User: How does a binder grip a site where lysines sit right beside hydrophobic side chains, so that charge and grease must be accommodated together? The target is an ArnR1-like winged helix-turn-helix domain-containing protein from Thermoplasmata, and the binder is a nanobody.

Target: MEEGFIISNKIRKAVFIEIASGEKSLSRMIKKHHLIEQAAKNAIEELKEHGLIEEKEDGYVLTELGKKIYGKLKGSETL

Starting nanobody: EVQLVESGGGLVQPGRSLTLSCAASGFNIEFDTSGWYRQAPGKQRELVAAILLQITKYADSVKGRFTISRDNAKNSIYLQMNSLRPEDTALYYCAIHDYGGYDGSPSPSKLYWGQGTQVTVSS

A model of the two together, with the target as the first chain:
């Protein structure tokens, strides 16, 4: 389940939610959350491989699947 | 050792405000789902508010009146409770769901609870 894939890794979770919130720049995400650069790059590659994000000319955006999964995360009734 | 310490509860009149605080120690909460639950006498514990990064969620009964926030520098979460009503009377628990790892290794999820802080809204 793609929700579990996202939330089971703290860096992947942070990168996904930043992109969902409109952040396009990996370097700003790394600075904001004090991420290790290689871990953030790995998260990007995994999210792309799972079809959750895609790279545009001006940075990363959610795919249609990514948007659907983000909606499910926001709608959860429990922690 | 992980500890959650709630504070800010009390007895207040209807229409007044309180701020609950929950300070976490023993781990960094920045990437965890954090929240407040409450349990009134004779009722089941219910989620009041939750926060994960920029995502916030609220029970319908508190929307527009309560605001959850997180301060990463203090490793703390807060619940601002405005326009309090008698039905908000409950024991309020801080909860943090420490889920996932940092490097793709399996990591067991852990759900931590505070001891609770009482909020009583009565004239």
């Amino acid at each position: 389940m793609e929700e579990g894939f996202i939330i089971s890794n703290k860096i992947r979770k942070a990168v996904f939610i930043e992109i969902a919130s409109g952040e396009k720049s990996l370097s700003r995400m790394i600075k904001k959350h004090h991420l290790i650069e290689q871990a953030a790059k790995n998260a990007i590659e995994e999210l792309k491989e799972h079809g959750l994000i895609e790279e545009k000319e001006d940075g990363y955006v959610l795919t249609e699947l990514g948007k659907k999964i983000y909606g499910k995360l926001k709608g959860s009734e429990t922690l | 050792e992980v500890q959650l310490v709630e504070s800010g509860g009390g007895l207040v009149q209807p229409g007044r405000s309180l701020t609950l605080s929950c300070a976490a120690s023993g781990f960094n909460i920045e990437f965890d789902t954090s929240g407040w639950y409450r349990q009134a006498p004779g009722k089941q514990r219910e989620l009041v508010a939750a926060i994960l990064l920029q995502i916030t969620k609220y029970a319908d009964s508190v929307k527009g009146r309560f605001t959850i926030s997180r301060d990463n520098a203090k490793n703390s979460i807060y619940l601002q409770m405005n326009s309090l009503r008698p039905e908000d009377t409950a024991l309020y628990y801080c909860a943090i769901h420490d889920y996932g790892g940092y490097d793709g290794s399996p990591s067991p999820s852990k759900l931590y609870w505070g001891q609770g802080t009482q909020v009583t809204v009565s004239s």

Advisor: Nothing here is measured; the structures and every effect on binding are computed predictions. Numbering is sequential along each chain, with no antibody scheme. Initially, the binder's CDR1 loop lies against target Lys10, Ala14 and His33, CDR2 covers the area around target Ile17, and CDR3 runs along target Ile7 to Lys13.

User: The first round pairs F31I with L53Y. Binder Phe31 rests on target Lys10, Ala14 and His33, and binder Leu53 on target Lys13, Ala14 and Ile17. Does the pair improve or worsen binding?

Advisor: It greatly worsens predicted binding, so the starting design remains the parent sequence, the one each new mutation is made in. No reliable binding arrangement emerges, and the two effects cannot be separated.

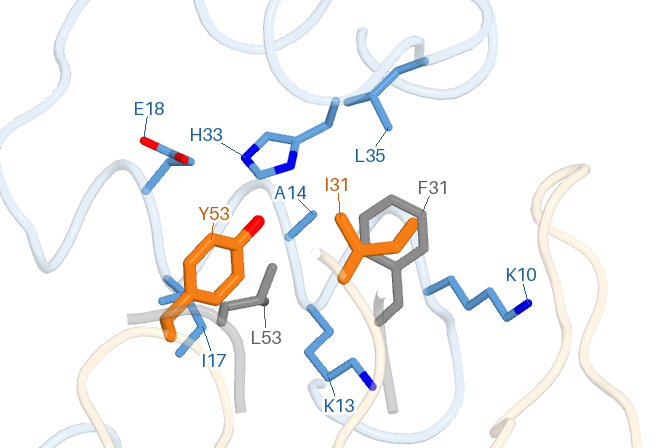
F31I and L53Y near target Lys10, Ala14, Ile17 and His33, with old side chains gray, new ones orange and target residues blue. The close-ups each come from a single predicted structure, whose polar contacts are dashed; the text goes by what most predictions agree on, which may be fewer bonds.

User: Rate F31D, which replaces that same ring against target Lys10, Ala14 and His33: helps, hurts, or neutral?

Advisor: It hurts badly in the prediction, leaving the nanobody's placement uncertain. Despite the nearby lysine, a short carboxylate probably cannot replace a broad nonpolar face, and it is costly to strip of water.

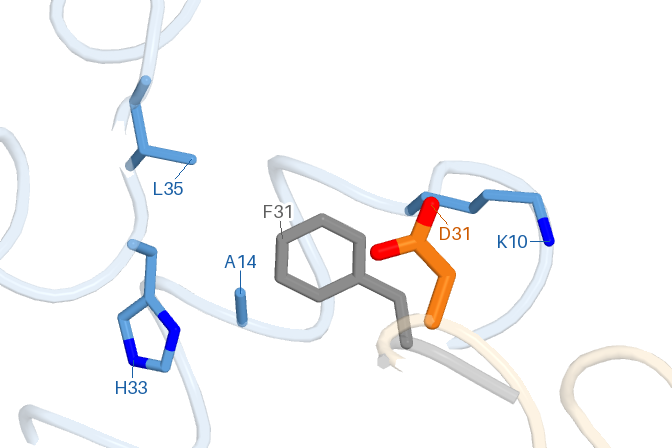
F31D laid onto the earlier pose, beside target Lys10, Ala14, His33 and Leu35.

User: What happens to affinity when F31M puts methionine on that patch?

Advisor: Predicted affinity falls, again without a dependable pose. Methionine preserves hydrophobicity, which may be why it costs less than aspartate, but the patch seems to prefer a flat, rigid ring.

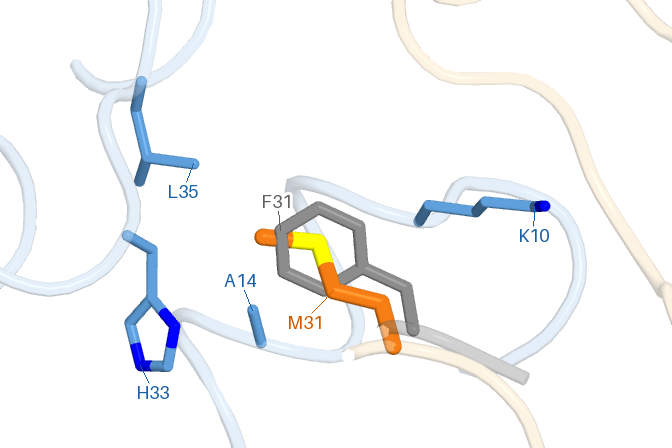
F31M with target Lys10, Ala14, His33 and Leu35.

User: Binder Tyr99 leans on target Ile7 and has a backbone hydrogen bond to target Lys13. With Y99T, would the binder hold on more firmly?

Advisor: Yes, more firmly as modelled, and Y99T enters the parent sequence. Thr99 gives up Ile7, but its backbone bonds to both target Lys10 and Lys13, and its hydroxyl to Lys13. Binder Asp32 gains a salt bridge to Lys13 and binder Tyr37 a bond to the backbone of target Leu79, while binder Leu53 loses contact with Lys13. A smaller residue may let the loop settle around the lysines.

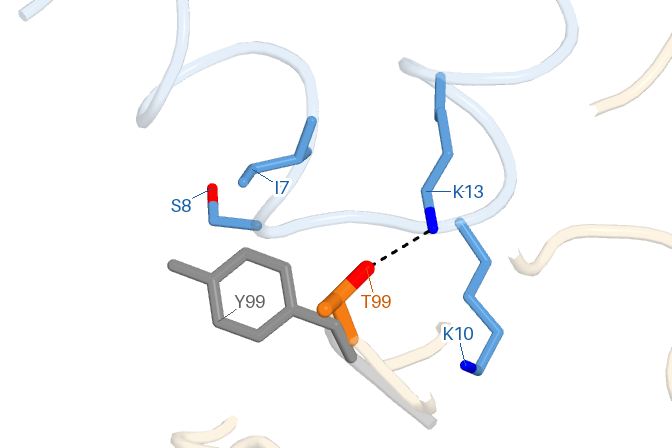
Y99T among target Ile7, Ser8, Lys10 and Lys13.

User: T99Y with Y102D replaces that lysine-bonding threonine and binder Tyr102, which lies against target Lys10 and Ile11. Is this an improvement or a regression?

Advisor: A large predicted regression, with no trustworthy pose. Restoring Tyr99 undoes a gain, and Asp102 probably sacrifices aromatic packing, though its own share is unknown.

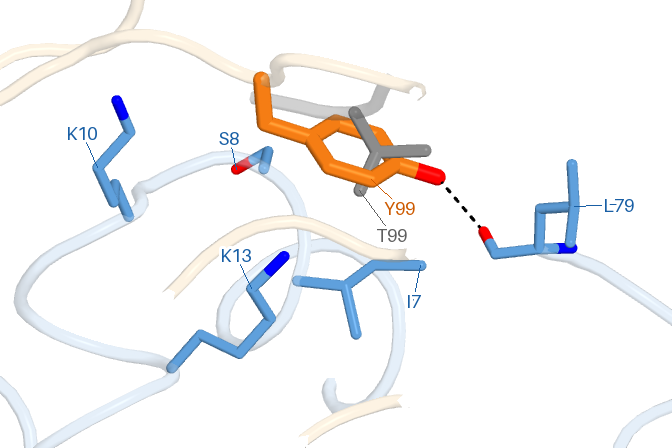
T99Y near target Ile7, Lys10, Lys13 and Leu79.

User: Binder Gln54 hydrogen-bonds to target Glu18 and touches target Ser21. Can you tell me whether Q54E improves or worsens binding?

Advisor: It worsens computed binding. The nanobody docks differently, and Glu54 finds no lasting partner. Glutamine's amide can donate a hydrogen bond to Glu18, whereas glutamate would likely repel it.

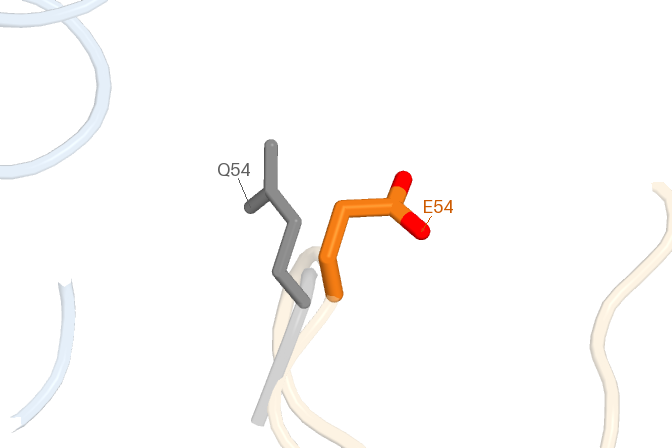
Q54E, with the old binder laid onto the new pose and no target residue near enough to draw.

User: Binder Gly104 only grazes target Asn9. Does G104P help, hurt, or make no difference?

Advisor: It is predicted to hurt severely, and no convincing complex forms. So faint a contact does not explain the loss. Proline may forbid a backbone shape that CDR3 needs and glycine allows.

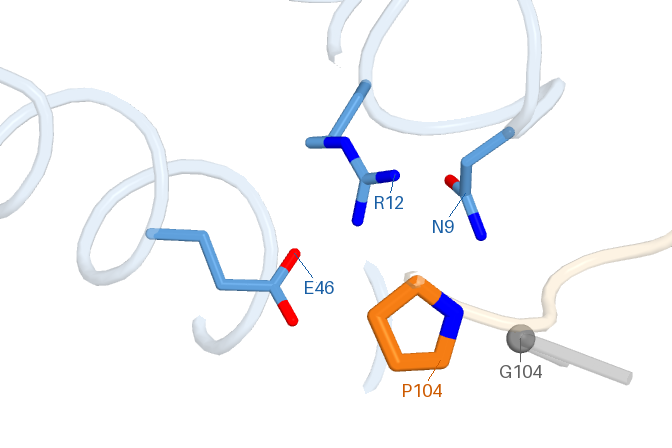
G104P with target Asn9, Arg12 and Glu46.

User: Binder Thr99 bonds to target Lys10 and Lys13. What happens to affinity with T99Q?

Advisor: Modelled affinity rises, and the parent sequence takes Gln99. It keeps both backbone bonds to the lysines and reaches target Ile7. That packing may outweigh losing the hydroxyl bond and the links that binder Asp32 and Tyr37 gain with threonine.

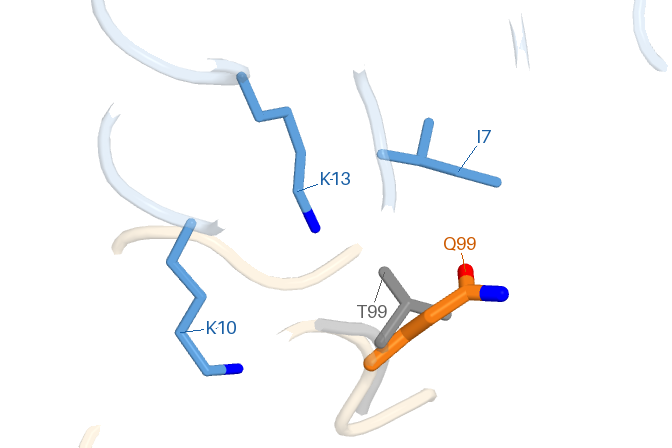
T99Q beside target Ile7, Lys10 and Lys13.

User: Binder Leu52 nestles against target Lys13 and Ile17. Would L52E give a firmer hold?

Advisor: No, a far weaker one is expected, and the pose is unresolved. Leucine probably covers the isoleucine and the lysine's hydrocarbon stem, a poor place to bury a charge even with a positive group nearby.

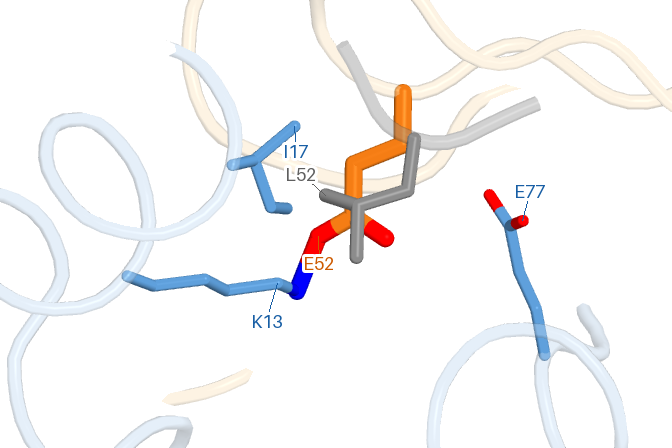
L52E with target Lys13, Ile17 and Glu77.

User: Binder Glu30 hydrogen-bonds to target His33. Is E30R an improvement or a regression over the parent sequence?

Advisor: Neither; it is predicted to perform on par, so Glu30 stays. Arg30 also bonds to His33 and adds a bond to the backbone of target Lys32. Tolerance of either charge suggests an exposed position where an extra bond is worth little.

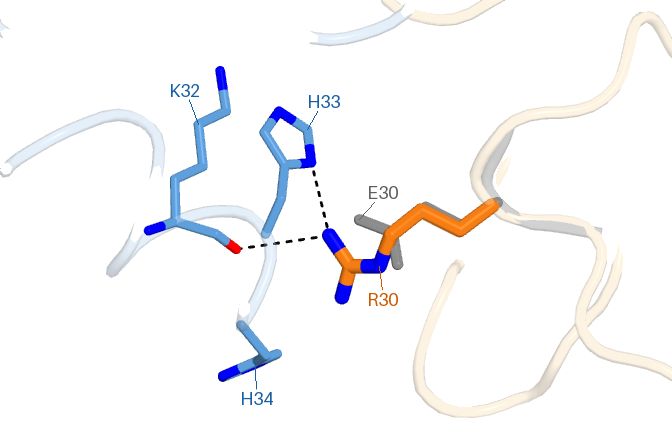
E30R alongside target Lys32, His33 and His34.

User: Binder Leu53 now sits on target Ala14 and Ile17. Can you tell me whether L53T improves or worsens binding to the target?

Advisor: It sharply worsens predicted binding, with no well-defined docking. Threonine is shorter and more polar, and probably fails to cover this nonpolar stretch of helix.

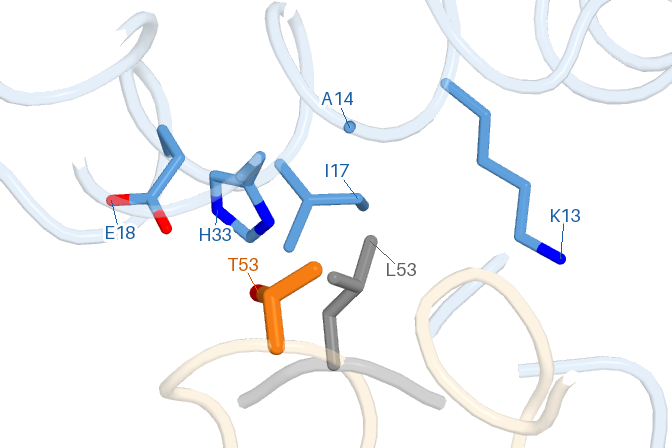
L53T near target Lys13, Ala14, Ile17 and Glu18.

User: This round puts Q54E into the parent sequence carrying Gln99, where binder Gln54 still meets target Glu18 and Ser21. How does it rate?

Advisor: It hurts predicted binding, this time heavily. The pose changes, and Glu54 merely brushes target Lys10. Both backgrounds fit the idea that an acid opposite Glu18 is repelled.

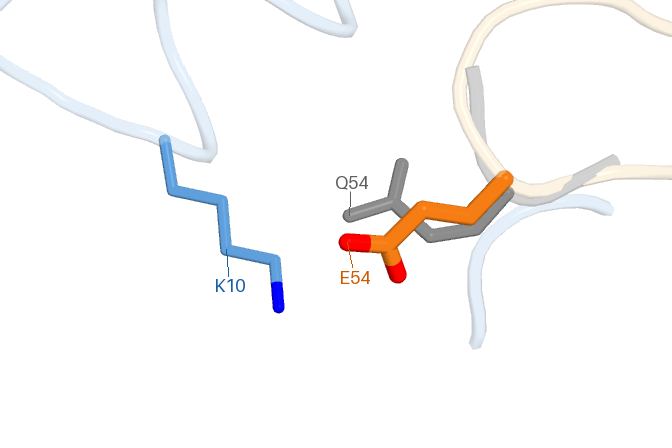
Q54E near target Lys10, with the old binder laid onto the new pose.

User: Binder His97 touches target Leu79 and bonds to its backbone, while binder Gly101 pairs backbone to backbone with target Ser8 and Lys10. What happens to affinity with H97K and G101T together?

Advisor: Computed affinity rises, and both join the parent sequence. Lys97 leaves Leu79 and only skims target Glu77 and Thr78, while Thr101 keeps the backbone pairing. Binder Phe31 now reaches target Leu35, binder Asp32 regains its bridge to target Lys13, and the backbone of binder Gly100 bonds to target Lys10. The loops may be seated better, but neither mutation can be credited alone.

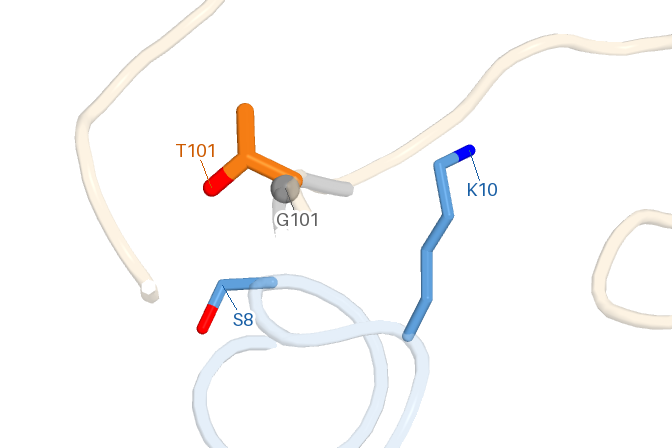
G101T beside target Ser8 and Lys10.

User: Binder Ile55 fits among target Ile17, Tyr70, Lys74 and Leu79, and binder Thr101 makes that backbone pairing. Would I55Y with T101L hold the target more firmly?

Advisor: No, much less firmly in the prediction, which offers no credible pose. Tyrosine may overfill the hollow, or leucine may disturb CDR3; this round cannot tell which.

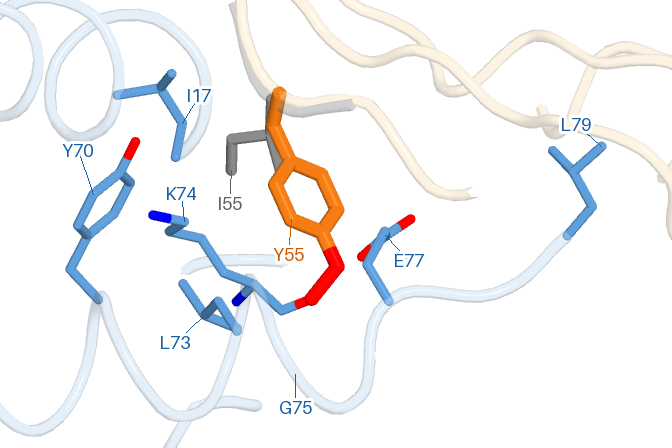
I55Y among target Ile17, Tyr70, Lys74 and Leu79.

User: Binder Gln99 contacts target Ile7 and bonds through its backbone to target Lys10 and Lys13. Is Q99Y a step forward or back?

Advisor: A step back for modelled binding. Tyr99 keeps Ile7 and Lys10 but loses the Lys13 bond, and binder Gly100 loses its bond to Lys10. The bulky ring seems to hold the loop out of its preferred fit.

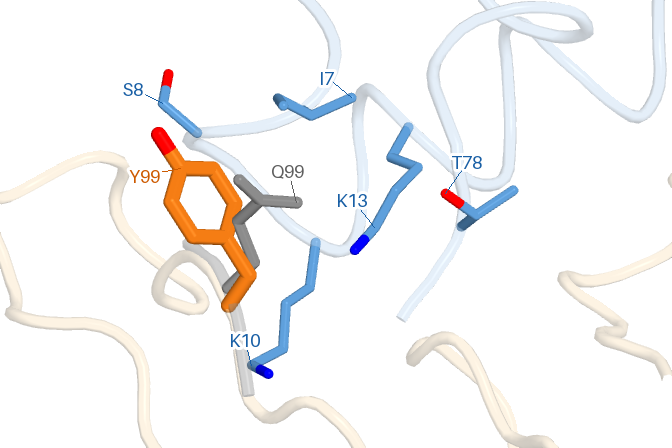
Q99Y with target Ile7, Lys10, Lys13 and Thr78.

User: And Q99T, replacing the same glutamine at target Ile7, Lys10 and Lys13: does it improve or worsen binding?

Advisor: Neither; the prediction looks neutral, and Gln99 stays. Here threonine keeps both backbone bonds and also touches Ile7, which may explain why glutamine's earlier advantage disappears in this background.

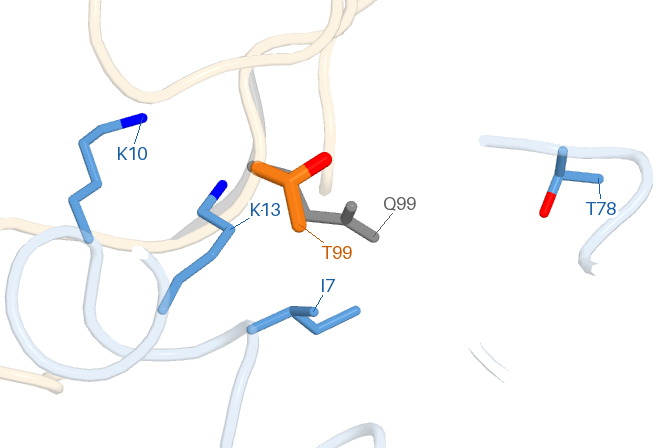
Q99T with target Ile7, Lys10, Lys13 and Thr78.

User: Which design comes out best overall?

Advisor: The one carrying H97K, Y99Q and G101T. It is predicted to bind far better than the start, with a confidently modelled interface.

Final nanobody: EVQLVESGGGLVQPGRSLTLSCAASGFNIEFDTSGWYRQAPGKQRELVAAILLQITKYADSVKGRFTISRDNAKNSIYLQMNSLRPEDTALYYCAIKDQGTYDGSPSPSKLYWGQGTQVTVSS

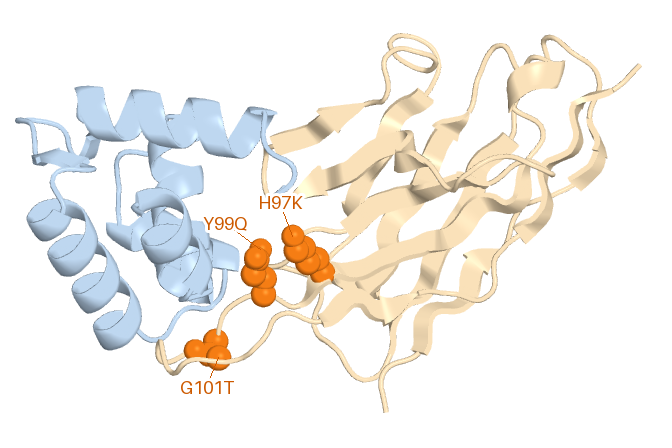
The whole complex, with the target pale blue, the binder pale orange and the side chains from H97K, Y99Q and G101T as orange spheres.

User: What does this target want from a binder?

Advisor: The predictions favor surrounding target Lys10 and Lys13 with polar partners: the carboxylates of binder Asp32 and Asp98, and the CDR3 backbone from 99 to 101. Glutamine or threonine suits binder position 99 better than tyrosine, and Lys97 with Thr101 is favored as a pair.

Beside that network, they favor an aromatic ring at binder 31 and leucines at 52 and 53, covering the helix around target Ala14 and Ile17, with a hydrogen-bond donor at binder 54 facing target Glu18. Binder Ile55 and Tyr102 add packing, though each is changed only alongside another mutation. Binder position 30 accepts either charge.

They disfavor acids at binder 31, 52 and 54, methionine at 31, a small polar residue at 53 and proline at 104. A nearby target lysine appears to be no reason to trade hydrophobic packing for a negative charge.